Mutating a helical minibinder against a DUF1844 protein

The target, a DUF1844 domain-containing protein from Actinomycetota, had the sequence: MTDETSNGPANGFDDTQLDDTQLDDTQLDDTQLDEARAELDAARRRLAEVPVEVMVTNHVMGLYELAAIHLGAMPPDLRQAALAIDAVGCLVEGLGERLGPDAATLGEALQSIRLAFVQIKAAHAG

The starting binder, 64 residues long, had the sequence: NNYREIIIEIVIDVYPKLMPSLEDLIPAAADSGDDSKAEGLLEILREFKRRLHAVIKILKENSQ

The site was a largely helical surface. The binder's first helix lay along nonpolar target residues including Met61, Tyr64, Ala68, Leu71 and Ile120. Its second helix ran from the target's Arg46 past Asn58 and Glu65 to Gly72. All structures here were modeled, so every effect on binding is a prediction rather than a measurement. Each mutant was made from the parent, meaning the best design up to that point, and mutations always refer to the binder.

The first mutant was Tyr15Val/Leu41Phe. Tyr15 had rested on the target's Met61, while Leu41 only grazed Val50, Pro51 and Val54. When the pair was modeled, the complex was greatly destabilized. Phe41 settled against the target's Val50 and Pro51, but Val15 made no lasting contact, and the binder's Phe48 lost Asn58. Valine was probably too short to cover Met61, although either mutation could have contributed.

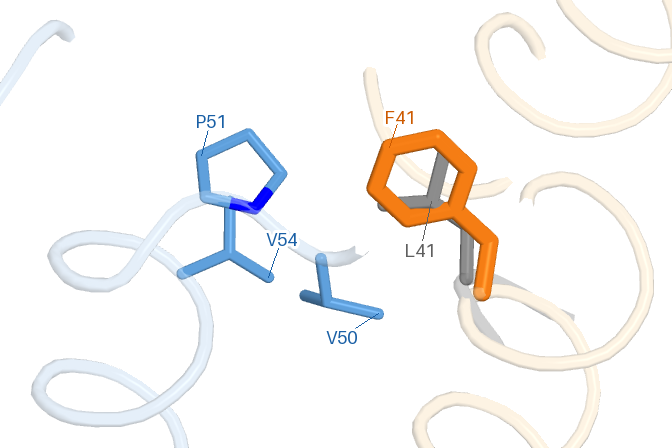
Leu41Phe beside the target's Val50, Pro51 and Val54, with the old side chain in gray, the new one in orange and target residues in blue. Dashes in these pictures mark polar contacts in a single prediction; some don't hold up in repeat predictions, and the text doesn't count them.

In Ile6Tyr/Arg51Leu, the original Ile6 had brushed the target's Ala116 and Gln119. Arg51 had hydrogen-bonded to Asn58, lain against Met61 and formed a salt bridge with Glu65. Judged against the parent, this mutant's predicted hold was far looser. No reliable bound arrangement emerged. Leucine can supply neither a salt bridge nor a side-chain hydrogen bond, a plausible cause that could not be separated from the added bulk of Tyr6.

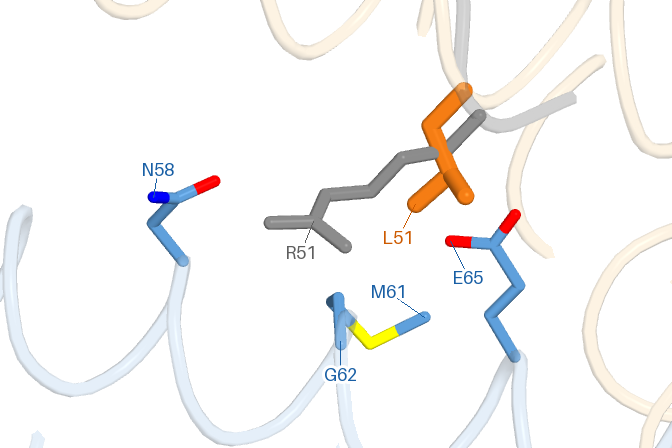
Arg51Leu, laid onto the parent's pose, with the target's Asn58, Met61, Gly62 and Glu65.

Leu41Glu/Leu59Thr altered the leucine near the target's Val50, Pro51 and Val54 and another that sat on Gly72. Set against the parent, it was predicted to be a much weaker binder. The model could not place it with confidence. A charge beside nonpolar residues may have been costly, and threonine offered less surface to lay over the glycine.

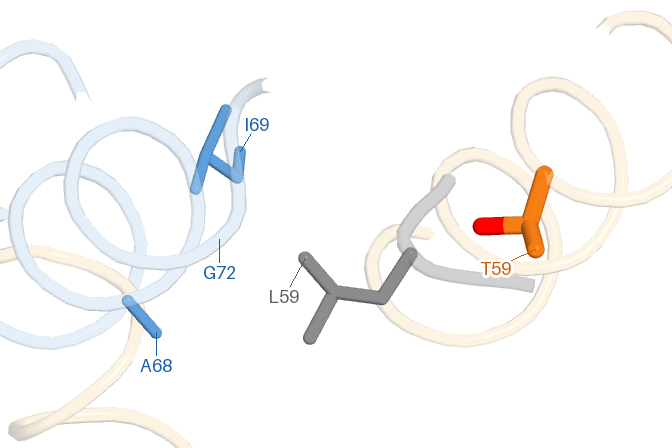
Leu59Thr, superimposed on the parent's pose, with the target's Ala68, Ile69 and Gly72.

Ile7Val/Gly40Met came next. Ile7 had nestled among the target's Ala68, Leu71 and Ile120, and Gly40 had scarcely met Arg46 and Val50. The mutant's computed grip was looser than before. Val7, one carbon shorter, no longer reached Ile120. Met40 spread over the target's Arg46, Leu47 and Val50, and the binder's Arg51 gained a hydrogen bond to the Asn58 backbone. These additions may not have repaid the poorer fit at position 7, or Met40 may itself have been a burden.

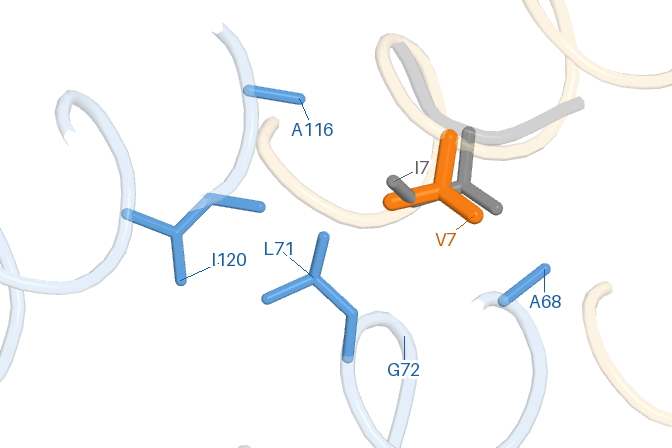
Ile7Val among the target's Ala68, Leu71, Gly72, Ala116 and Ile120.

Ile10Leu/Tyr15Phe changed an isoleucine lying against the target's Tyr64 and Ser112 and the tyrosine on Met61. For this binder, the modeled association was favored over that of the parent. Leu10 kept its partners and also reached Ile113, Phe15 stayed on Met61, and the binder's Leu22 picked up Val54. Leucine branches farther from the backbone than isoleucine, and phenylalanine retains the ring without the hydroxyl, so either could have suited this nonpolar patch. The mutant became the parent.

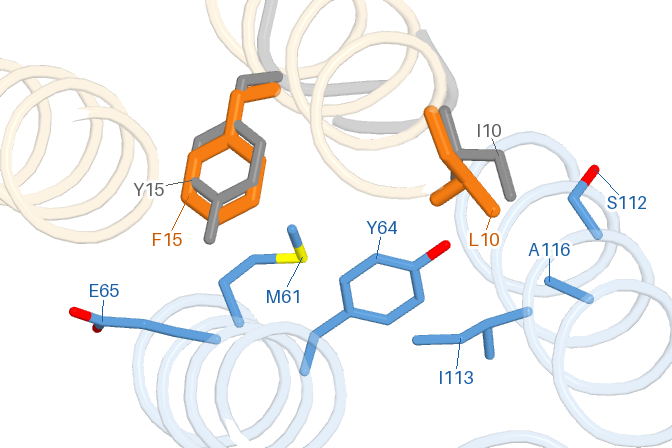
Ile10Leu and Tyr15Phe with the target's Met61, Tyr64, Glu65, Ser112, Ile113 and Ala116.

In Tyr3Asp/Ser36Asp, the outgoing Tyr3 had covered the target's Pro76, Ile120 and Ala123, and Ser36 had skimmed Arg45, Arg46 and Glu49. Given these mutations, the binder was expected to bind better. Asp3 retained Ile120 and hydrogen-bonded to His124, while Asp36 leaned on the target's Arg46. A negative charge near that arginine may have helped, though no salt bridge was seen from Asp36, and neither mutation was tested alone. Both were carried forward into the new parent.

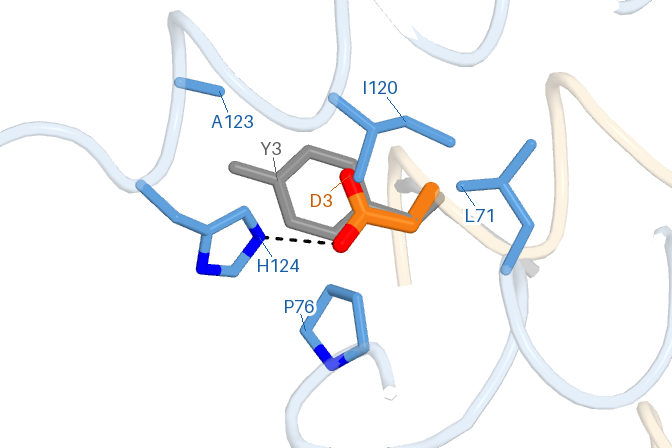
Tyr3Asp with the target's Leu71, Pro76, Ile120, Ala123 and His124.

Leu41Asn/Phe48Leu replaced a leucine that now rested on the target's Val54 and a ring that lay over Asn58 and Met61. When it was modeled, the complex was severely destabilized. No trustworthy pose was found. Asparagine is a poor partner for valine, and leucine lacks a flat face, so either change might have undermined the second helix's seat.

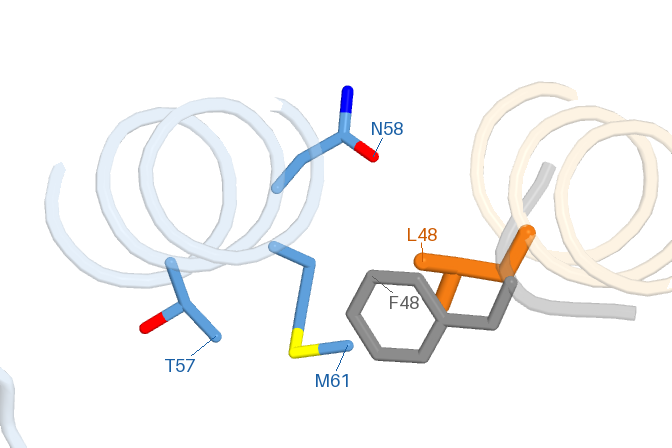
Phe48Leu with the target's Thr57, Asn58 and Met61.

Ile7Leu/Asn62Gln returned to the isoleucine among the target's Ala68, Leu71 and Ile120, and lengthened an asparagine at the fringe of Met74. Compared with the parent's, its predicted hold was looser. Leu7 kept the same neighbors, and Gln62 met Gly72 and hydrogen-bonded to the Ile69 backbone. However, the binder's Arg4, Leu22 and Leu59 came away from Met74, Val54 and Gly72, respectively. A change of shape may have shifted how the helices sat.

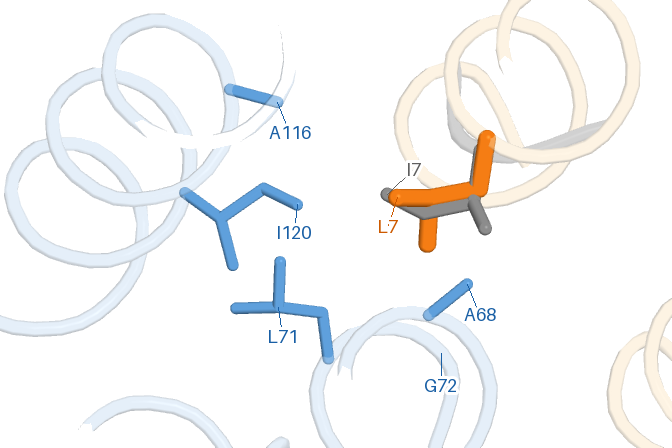
Ile7Leu among the target's Ala68, Leu71, Gly72, Ala116 and Ile120.

In Lys17His/Arg51Tyr, Lys17 had lain on the target's Thr105, and Arg51 had spanned Asn58, Met61, Gly62 and Glu65. Set against the parent, the mutant was a far weaker binder in the prediction. Its position on the target was left uncertain. As with Leu51, losing the positive charge opposite Glu65 was a likely cause, though His17 could have shared the blame.

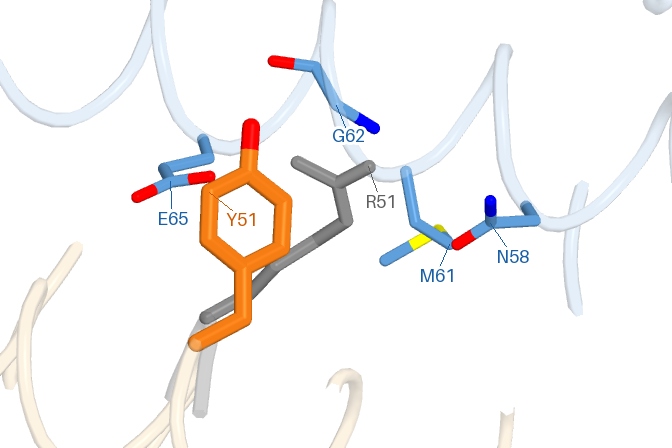
Arg51Tyr, laid onto the parent's pose, with the target's Asn58, Met61, Gly62 and Glu65.

Arg46Gln/Phe48His changed the binder's own Arg46, which had no stable contact with the target, and the ring over the target's Asn58 and Met61. The modeled grip was about as tight as before. Gln46 stayed out of the interface and His48 kept the phenylalanine's partners, suggesting that another flat ring could serve. Elsewhere, gains and losses apparently balanced, with the hydrogen bond from the binder's Asp3 to His124 among the losses. The parent was retained.

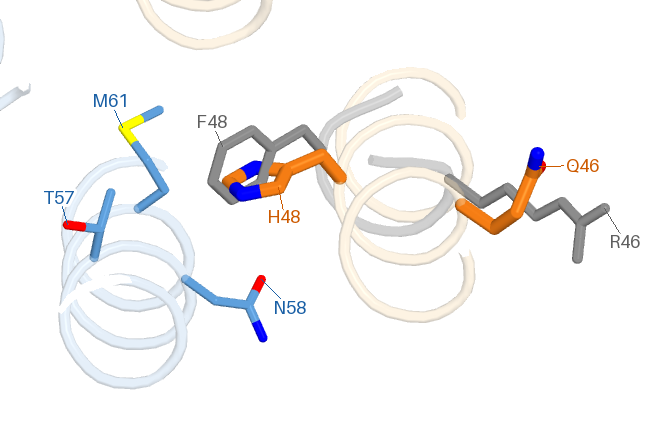
Phe48His and Arg46Gln, with the target's Thr57, Asn58 and Met61.

Ile6Leu/Asn62Gln involved two peripheral residues, Ile6 near the target's Ala116, Gln119 and Ile120, and Asn62 near Met74. Its predicted association was on par with the parent's, and it was not adopted. Leu6 packed against Ala116 and Ile120, while Gln62 remained marginal. Because Gln62 was tolerated here, Leu7 became the likelier cause of the decline in Ile7Leu/Asn62Gln.

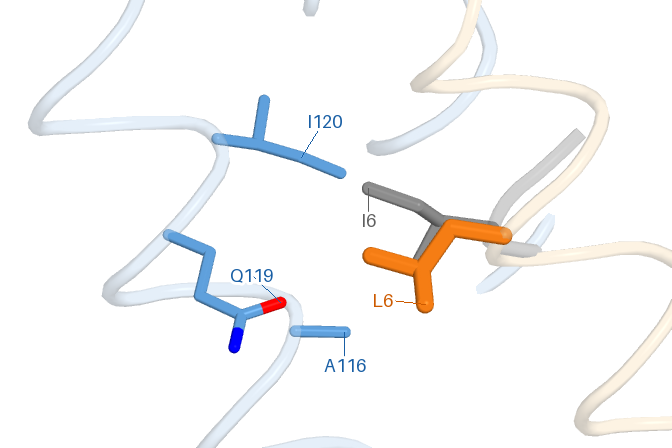
Ile6Leu with the target's Ala116, Gln119 and Ile120.

In Arg4Ile/Leu41Met, Arg4 had lain across the target's Gly72 and Met74, and Leu41 on Val54. With these mutations, the binder was expected to bind worse. Ile4 kept the arginine's partners, but Met41 moved to Val50 and Pro51, and the binder's Leu22 and Ile44 also left Val54. The hydrogen bond from its Asp3 disappeared, while its Asn62 gained one to the Gly72 backbone. Uncovering Val54 may have mattered, since leucine had possibly helped seat its neighbors there.

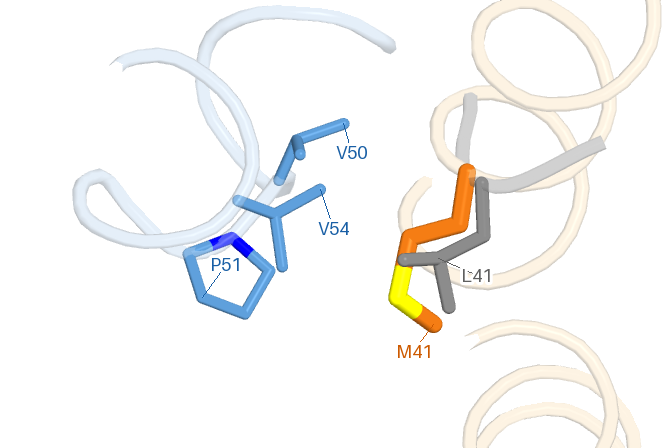
Leu41Met with the target's Val50, Pro51 and Val54.

Ile6Glu/Leu10Asp put acids in place of the peripheral Ile6 and of Leu10, which had touched the target's Tyr64, Ser112 and Ile113. In the model, the complex was strongly destabilized. Glu6 only grazed Gln119, and Asp10 kept just Ser112, although the binder's Lys17 gained a salt bridge with Glu108. Carboxylates are costly to remove from water, and these probably could not replace nonpolar packing.

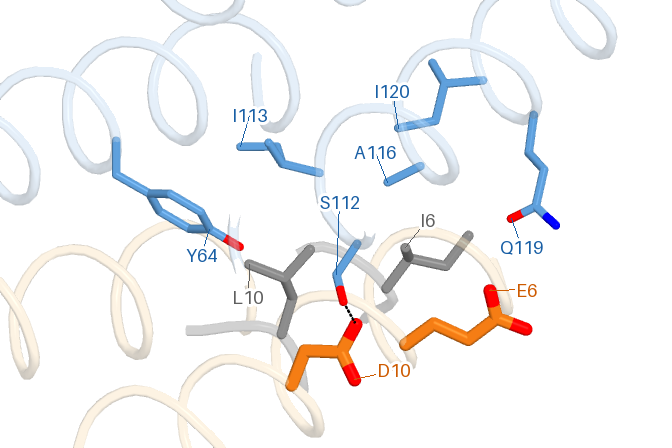
Leu10Asp and Ile6Glu with the target's Tyr64, Ser112, Ile113, Ala116, Gln119 and Ile120.

Asp36Asn/Glu47Ser neutralized an aspartate lying on the target's Arg46 and a glutamate that hardly touched Asn58. Judged against the parent, its computed hold was looser. Both new residues kept similar contacts, but the target's Val54 lost the binder's Leu22 and Ile44, and Tyr64 lost Leu10. Weaker attraction to the target's Arg46 would fit the result, as would serine's lower tendency to form a helix.

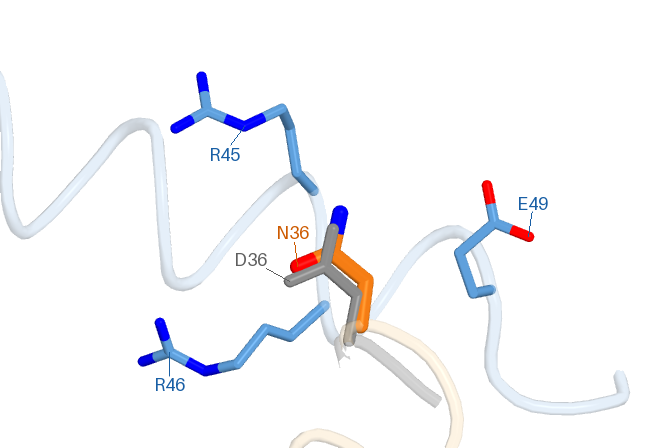
Asp36Asn with the target's Arg45, Arg46 and Glu49.

Glu47Asn/Arg51Tyr changed the same glutamate together with the arginine linked to the target's Asn58 and Glu65. Relative to the parent, it was predicted to be a much weaker binder. Asn47 remained marginal. Tyr51 still lay against Met61, Gly62 and Glu65 but made neither the hydrogen bond nor the salt bridge. Every mutant lacking Arg51 had fared very poorly, suggesting that packing could not substitute for its polar bonds.

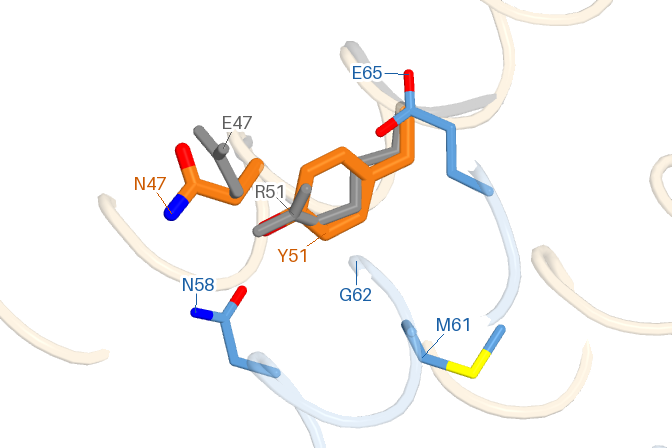
Arg51Tyr and Glu47Asn with the target's Asn58, Met61, Gly62 and Glu65.

In Gly40Ala/Ala54Gln, Gly40 had been at the edge of the target's Arg46 and Val50, and Ala54 at the edge of Glu65. The predicted grip was far looser than before. Ala40 still scarcely touched the target, Gln54 found no steady partner, and the binder's Leu10, Leu22 and Glu39 lost Tyr64, Val54 and Arg46, respectively. The contacts did not readily explain so large a decline, especially as the mutant with the bulkier Met40 had suffered less.

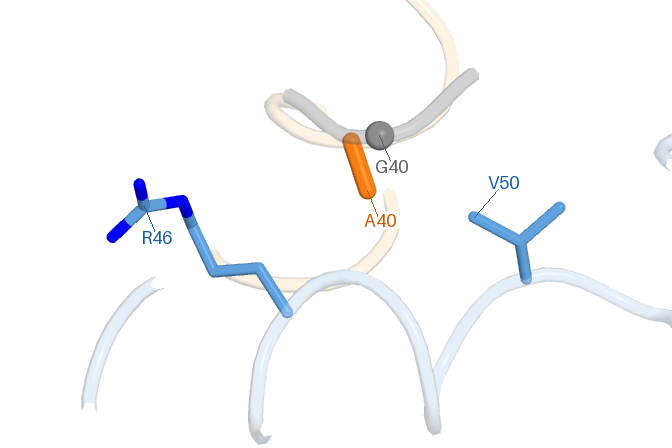
Gly40Ala with the target's Arg46 and Val50.

The best design overall was Tyr3Asp/Ile10Leu/Tyr15Phe/Ser36Asp, which had a confidently modeled interface and was predicted to bind far better than the starting design. Its sequence was: NNDREIIIELVIDVFPKLMPSLEDLIPAAADSGDDDKAEGLLEILREFKRRLHAVIKILKENSQ

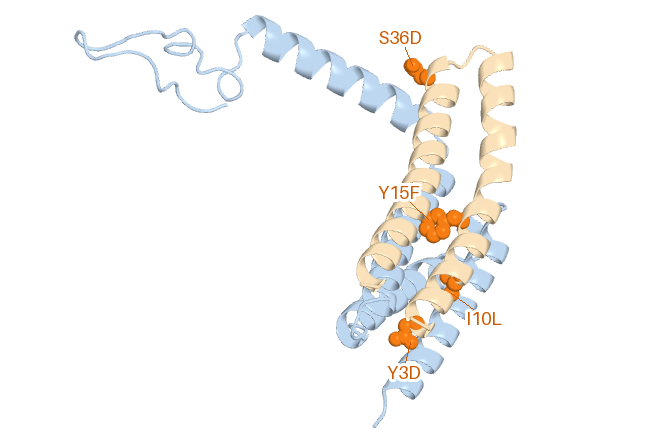
The final complex, with the target in pale blue, the binder in pale orange and the side chains that differ from the start as orange spheres.

With the caution that mutations were always tested in pairs, the predictions favored well-fitted nonpolar side chains along the first helix: Ile7 against the target's Ala68, Leu71 and Ile120, Leu10 against Tyr64, Ser112 and Ile113, and Phe15 on Met61. On the second helix they favored Leu41 on the target's Val54, a flat ring at position 48 over Asn58 and Met61, and most consistently Arg51, bonded to Asn58 and Glu65. At the margins they favored the pair of Asp3 near the target's His124 and Asp36 near its Arg46. They argued against replacing the binder's Arg51 or Leu41, shortening or reshaping Ile7, enlarging Gly40, or placing acids at positions 6 and 10. Added contacts alone did not ensure a better predicted binder.